Mutating a minibinder against PhnG

The target is the phosphonate C-P lyase system protein PhnG from a Chloroflexota bacterium.

Target sequence: MNNALVEFGSSGWLDALERAFRARVATATPEQLAVPYSMSETYTDPPAGLGSGAALGFHFRIGPTGFEFHRQPADDVDFRIVGSYAAIQELARFAVDDDPARRKQLDGLVASALKAGDMRTQGERSGAASIFAGVHDEVARVTA

Starting binder: MSEFRRIIELDQEIYELLREIKEKGKASKEEVELYYQFFQFIDPGDIEQFEEIIEELRKILER

Predicted starting complex, target first:
């Protein structure tokens, strides 16, 4: 069966994202999982019909009860990313594939979006987020 | 030292360098904020890129 692309922010995209996160949690060590961490992403100005009337995005938590994944943004997390749907979509579908030229191109897109005010952060990303290395590219490869 | 602990240390060093650059006025508030936000979007497992950022920040601090 061919791998179909999923629309950024759709339920299928969130399925792929949750699956990628949970795969990394499953292989993380107890030391890595002992570091509490939570993060949220919000995508503003989405296409009509996308989302369920709530803000589009997700959040996750690593804590005493394990890993939680939620299909809506949250305010009470350690690290938040907020950006326009269009700006984040451009980043979310861009796979680096271990190519230094593609990495530089992605970094340029990030820098441009930040300078334009199309996305911003609140709080500090923890180095504990390193357990999720590779999630971006895995999901990007299936994102329209 | 594990790769995970190294990443934690590099992460902390970057935040400390940015704080010091701001405190000593080695870059504008706008430049410091841009670096702060940019760092938080890069691949969290990319040690090579963390080290490149540290080298750049140290250069700014030393001028």
């Amino acid at each position: 069966m061919n791998n179909a692309l999923v629309e950024f922010g759709s339920s299928g995209w969130l399925d792929a994202l949750e699956r990628a996160f949970r795969a990394r949690v499953a292989t993380a060590t107890p030391e890595q999982l002992a570091v509490p961490y939570s993060m949220s992403e919000t995508y503003t100005d989405p296409p009509a019909g996308l989302g369920s009337g709530a803000a589009l995005g997700f959040h996750f938590r690593i804590g005493p009860t394990g890993f939680e994944f939620h299909r809506q943004p949250a305010d009470d997390v350690d690290f938040r990313i907020v950006g326009s749907y269009a700006a984040i979509q451009e980043l979310a579908r861009f796979a680096v594939d271990d190519d230094p030229a593609r990495r530089k191109q992605l970094d340029g897109l990030v820098a441009s979006a930040l300078k334009a005010g199309d996305m911003r952060t609140q709080g500090e990303r923890s180095g504990a987020a390193s357990i999720f290395a590779g999630v971006h590219d895995e999901v990007a490869r299936v994102t329209a | 030292m594990s790769e995970f602990r190294r990443i934690i240390e590099l992460d902390q060093e970057i935040y400390e360098l940015l704080r010091e650059i701001k405190e000593k006025g080695k870059a504008s508030k706008e430049e410091v904020e841009l670096y702060y936000q940019f760092f938080q979007f890069i691949d969290p497992g990319d040690i090579e890129q963390f080290e490149e950022i540290i080298e750049e920040l140290r250069k700014i601090l030393e001028r």

All structures and outcomes here are computed predictions, untested by experiment.

1. The first mutant is F4G, in binder helix 1, where the phenylalanine rests against target E31, Q32, V35 and A128. The predicted complex is likely looser than with the starting design, which remains the current lead. Glycine keeps none of these contacts, and binder Q40 loses its hydrogen bond to target T121. Removing the ring probably uncovers this patch, and glycine may also weaken the helix.

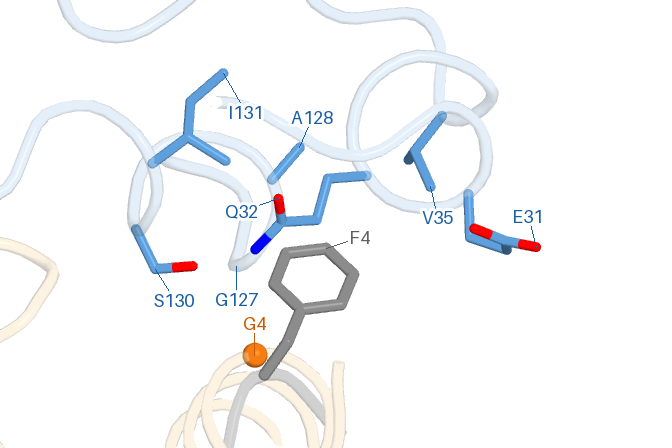
F4G, with the old side chain gray, the new residue orange, and target residues including E31, Q32, V35 and A128 blue. Each close-up shows one of several predicted models, with close polar atoms joined by dashes; a bond that most other predictions lack is treated as absent in the text.

2. D11L and P44W change a helix 1 aspartate touching target G127 and a loop proline touching target A129 and S130. With both made, the binder is expected to bind worse. L11 only grazes the target, W44 spreads over target R125, S126, A129 and S130, and binder Q40 loses contacts with target T121 and R125. The tryptophan may crowd its neighbours, though either mutation could be responsible.

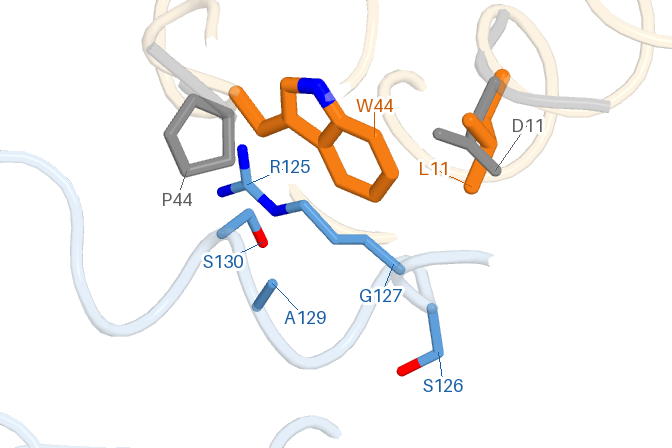
D11L and P44W beside target R125, S126, G127, A129 and S130.

3. Y15L replaces a helix 1 tyrosine that lies against target E124 and hydrogen bonds to the backbone of target R125. Following this mutation, the target is predicted to be bound less well than by the current lead. Leucine just brushes E124, presumably lacking the reach, and has no hydroxyl to make the bond.

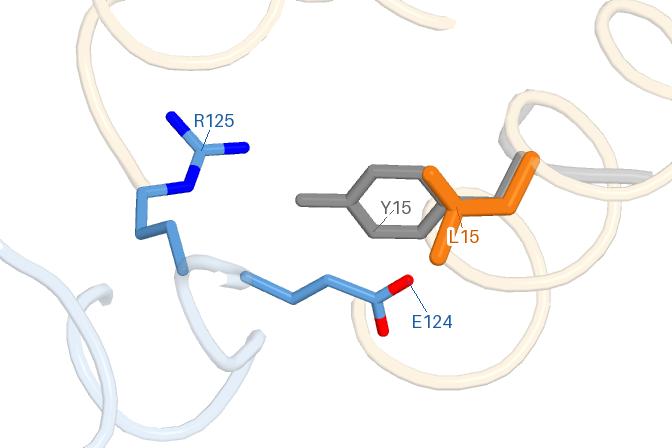
Y15L with target E124 and R125.

4. I8A shortens a helix 1 residue touching target G127, while K59E reverses a helix 3 charge outside the interface. Think of the pair as neutral for predicted binding, so the lead is unchanged. Neither new residue holds a contact with the target, which suggests that the I8 contact is dispensable.

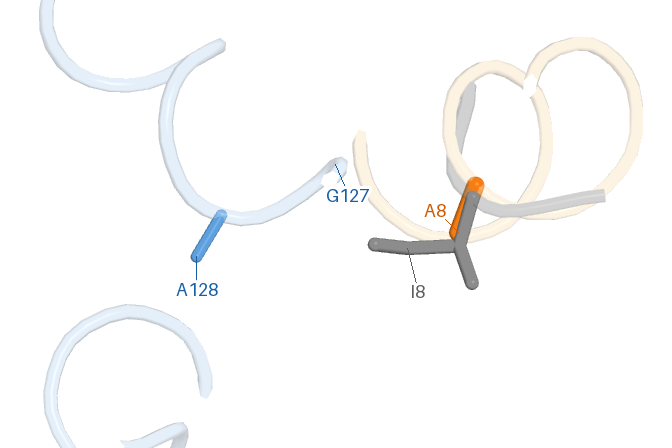
I8A near target G127 and A128.

5. Q49R and I53Y are both in helix 3, where Q49 hydrogen bonds to target D107 and I53 has no lasting target contact. Modelled binding rises, and this mutant becomes the current lead. R49 forms a salt bridge with D107 and lies against target R103 despite their like charges, while Y53 stays off the interface. Binder Y36 also gains a hydrogen bond to the backbone of target G123. The salt bridge is a plausible cause, but neither mutation is tested alone.

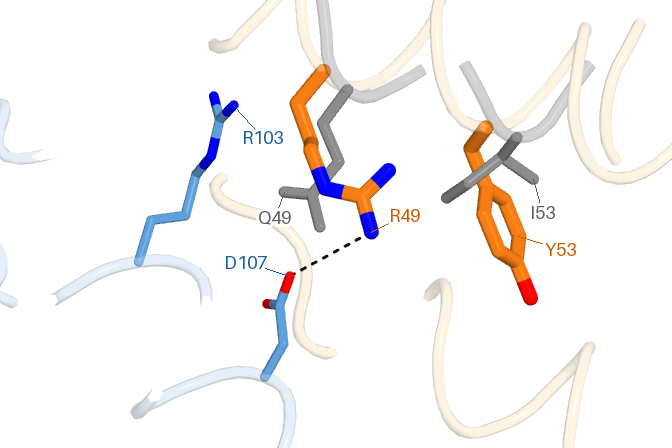
Q49R and I53Y with target R103 and D107.

6. I54V trims a helix 3 residue that does not engage the target. The modelled complex is likely looser than with the current lead. Valine makes no contact either, although binder Q40 trades a hydrogen bond to the backbone of target R125 for one to target G123. The contacts do not clearly explain the loss.

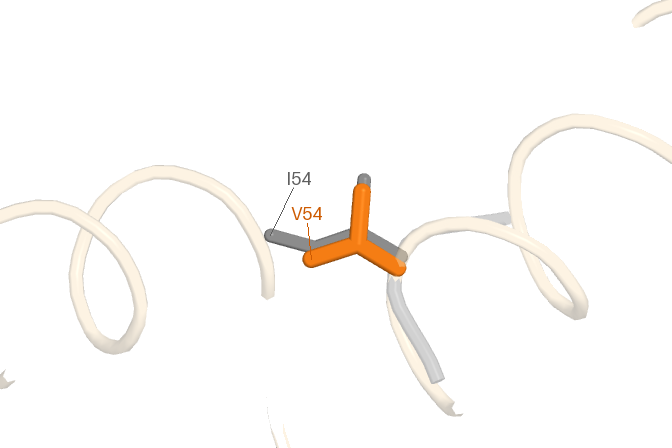
I54V, with no target residue near enough to draw.

7. D11T and D43E alter the aspartate against target G127 and a loop aspartate that skims target R125, A133 and G134. If both are made, the binder is predicted to bind better, so both are carried forward. T11 keeps the G127 contact, binder I7 joins it there, and E43 hydrogen bonds to the G134 backbone. The salt bridge from binder E52 to target R103 is lost. Glutamate's extra reach may help, as may an uncharged residue beside G127, but their shares cannot be separated.

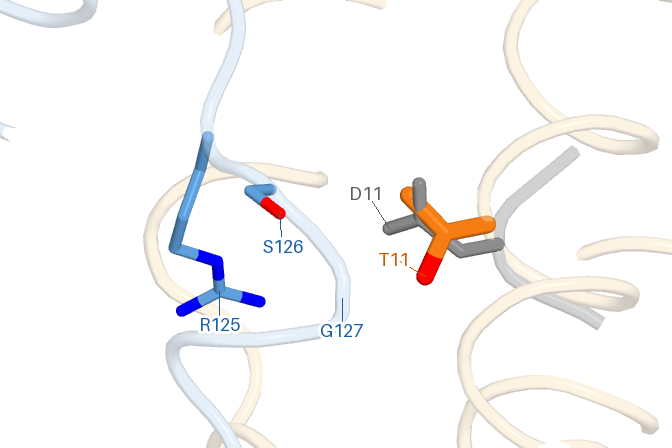
D11T beside target R125, S126 and G127.

8. F4I swaps the ring covering target E31, Q32, V35 and A128 for a branched aliphatic side chain. After this change, the target is expected to be bound more weakly than by the current lead. I4 makes only glancing contact with target Q32 and S130. Binder R5 loses its salt bridge to target E31, and binder I8 and T11 come away from target G127. Together with F4G, this suggests that the site needs the ring's size and shape.

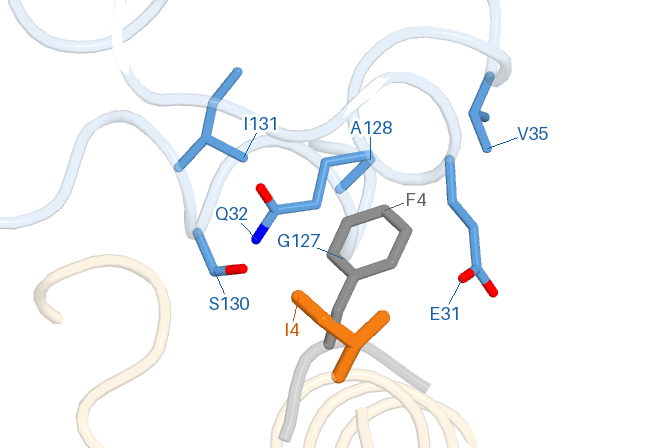
F4I with target residues including E31, Q32, V35, A128 and S130.

9. Y15D puts an acid in place of the tyrosine that meets target E124 and the R125 backbone. Consider it a downgrade to predicted binding. D15 loses both interactions and sets a negative charge near E124, and binder I8 and T11 again leave target G127. Repulsion may contribute, but since leucine also fares worse, the common cause is probably the missing ring and hydroxyl.

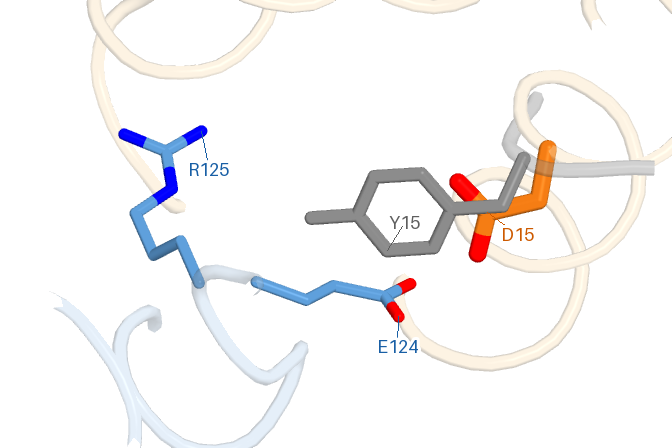
Y15D with target E124 and R125.

10. D46Y changes a binder loop aspartate in faint contact with target R103. Computed binding drops. The tyrosine finds no stable partner on the target, and binder F4 slips off target E31. A bulky ring might disturb the loop, though the contacts give little direct explanation.

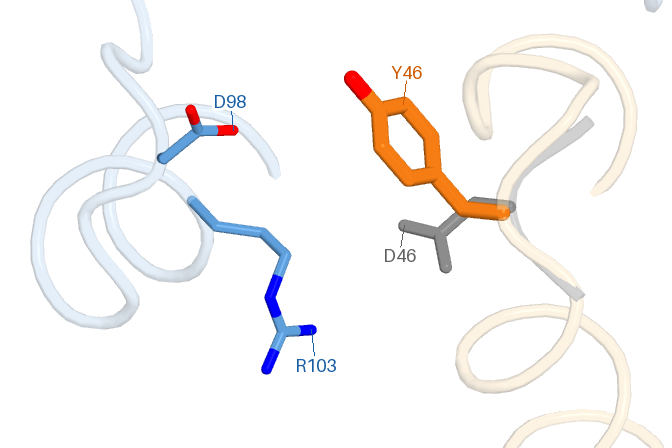
D46Y with target D98 and R103.

11. D46N turns the same aspartate, at the edge of target R103, into its amide. The predicted complex is likely no different from the current lead's, and D46 stays. N46 does not engage the target, and binder Y36 loses its contacts with target G123 and E124 at no evident cost. The negative charge at position 46 therefore seems unnecessary, pointing to bulk as tyrosine's problem.

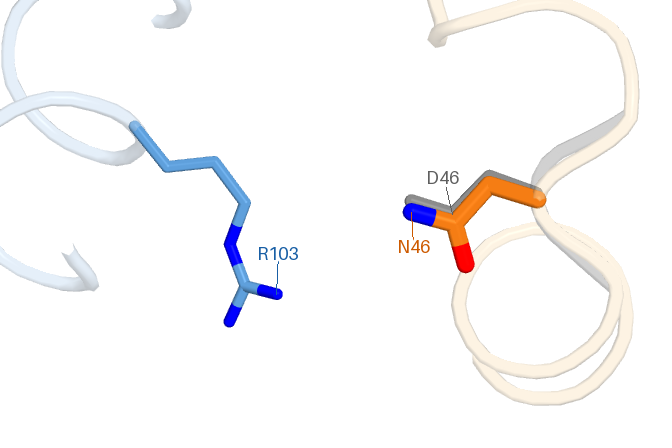
D46N near target R103.

12. Q37R and Q40E change two helix 2 glutamines. Q37 touches target L114 and R120 and hydrogen bonds to the T121 backbone, while Q40 touches target F79 and T121 and hydrogen bonds with R125. With these mutations, the binder is expected to bind far worse. It adopts a different pose in which neither new residue holds the target. Compact neutral amides probably suit these backbone bonds better than charged groups, but the damage cannot be assigned to one mutation.

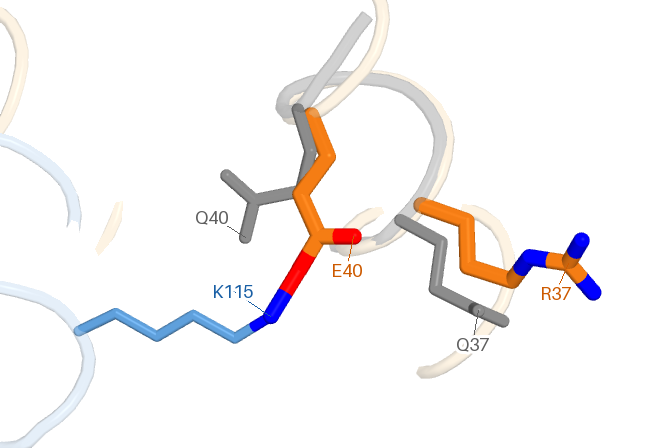
Q37R and Q40E with target K115, the old binder overlaid on the new pose.

13. R5E reverses the helix 1 charge paired with target E31, and F41L replaces a helix 2 ring nestled among target I81, V110, L114, M119 and T121. Following both, the target is predicted to be bound about as well as by the current lead, and neither is kept. The salt bridge disappears, but L41 reaches the same residues as the ring, and binder Q40 gains hydrogen bonds to target T121 and G123. Leucine appears adequate for this largely hydrophobic patch, unless opposing effects cancel.

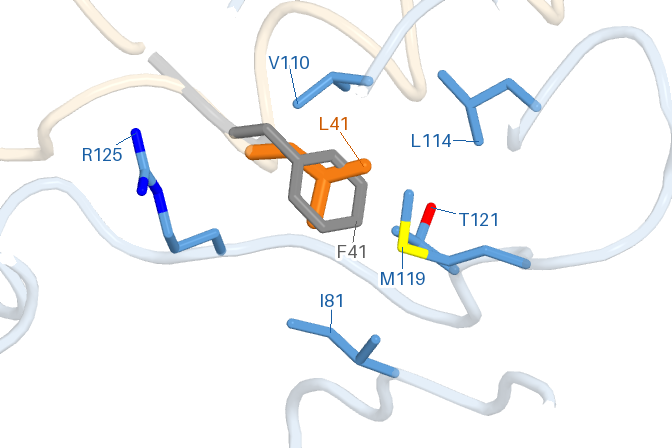
F41L among target I81, V110, L114, M119, T121 and R125.

14. F41V puts a still smaller residue into that patch, and D46Q replaces the aspartate bordering target R103. Treat the pair as neutral for modelled binding, leaving the lead as it is. V41 retains only target V110 and M119, and Q46 remains marginal to R103. New hydrogen bonds from binder Y36 to target E124 and binder Q40 to target T121 may offset the reduced packing.

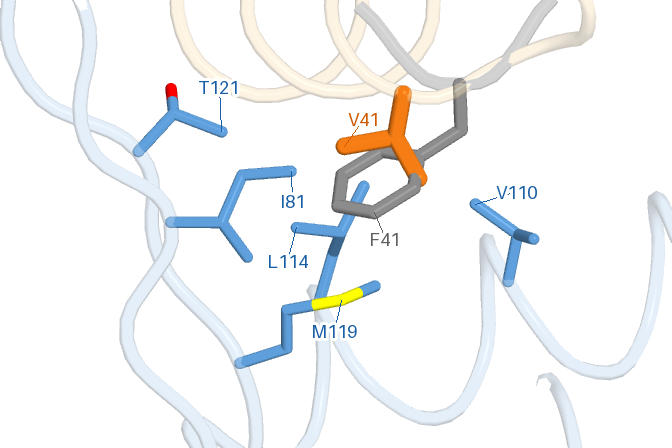
F41V with target I81, V110, L114, M119 and T121.

15. Q37R is now paired with F39W in helix 2. Q37 bonds to the backbone of target T121 and touches L114 and R120, while the backbone of binder F39 bonds to target R125. Predicted binding falls sharply. The pose shifts, W39 leans on R125, and R37 has no lasting contact. Binder Y36 lets go of target G123 and E124, and binder F38 of target D107. Both large losses share Q37R, making it the main suspect, although it is never tested alone.

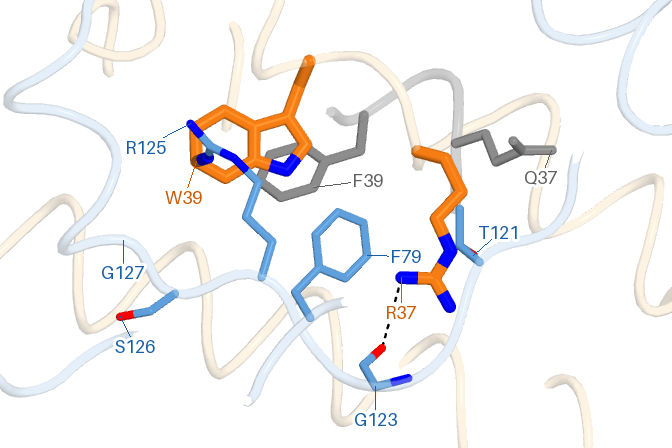
Q37R and F39W with target residues including F79, T121, G123 and R125, the old binder overlaid on the new pose.

16. L34F enlarges a helix 2 leucine that sits against target L114 and K115. The computed complex is likely tighter than with the current lead, so the mutation is kept. F34 preserves those contacts and adds target A111, which binder F38 gives up. The broader ring probably covers this face of the target helix more fully.

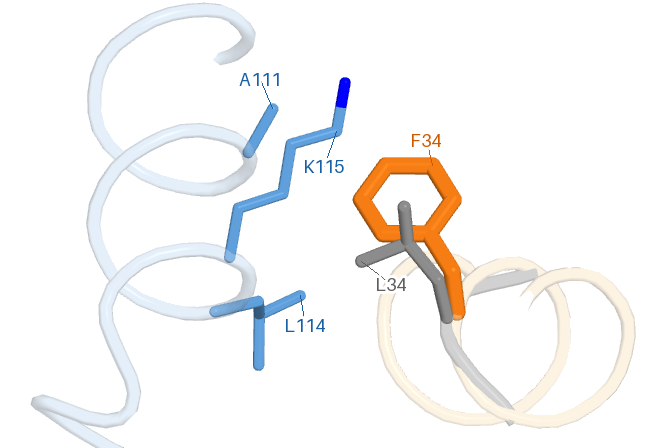
L34F against target A111, L114 and K115.

The best design overall carries D11T, L34F, D43E, Q49R and I53Y. It is predicted to bind far better than the start, with a confidently modelled interface.

Final binder: MSEFRRIIELTQEIYELLREIKEKGKASKEEVEFYYQFFQFIEPGDIERFEEYIEELRKILER

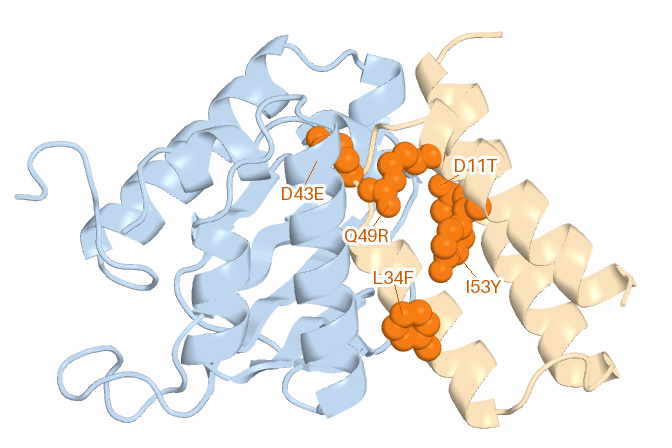
The final complex, with the target pale blue, the binder pale orange and side chains that differ from the start as orange spheres.

The predictions favor a binder that combines hydrogen bonds along target T121 to R125 with aromatic cover on the nearby helices. In binder helix 1, that means phenylalanine at 4 against target V35 and A128, and tyrosine at 15 reaching the backbone of target R125. In helix 2, they favor keeping glutamines at 37 and 40 and placing phenylalanine at 34 over target A111, L114 and K115. Binder position 41 meets a hydrophobic patch but appears to accept leucine or valine as well as phenylalanine.

Binder R49 facing target D107 and binder E43 reaching target G134 are also favored, though only as tested, with Y53 and T11 respectively. The predictions argue against smaller nonaromatic residues at binder positions 4 and 15, tyrosine at 46, valine at 54 and the D11L and P44W pair. They argue most strongly against the combinations that put arginine at 37.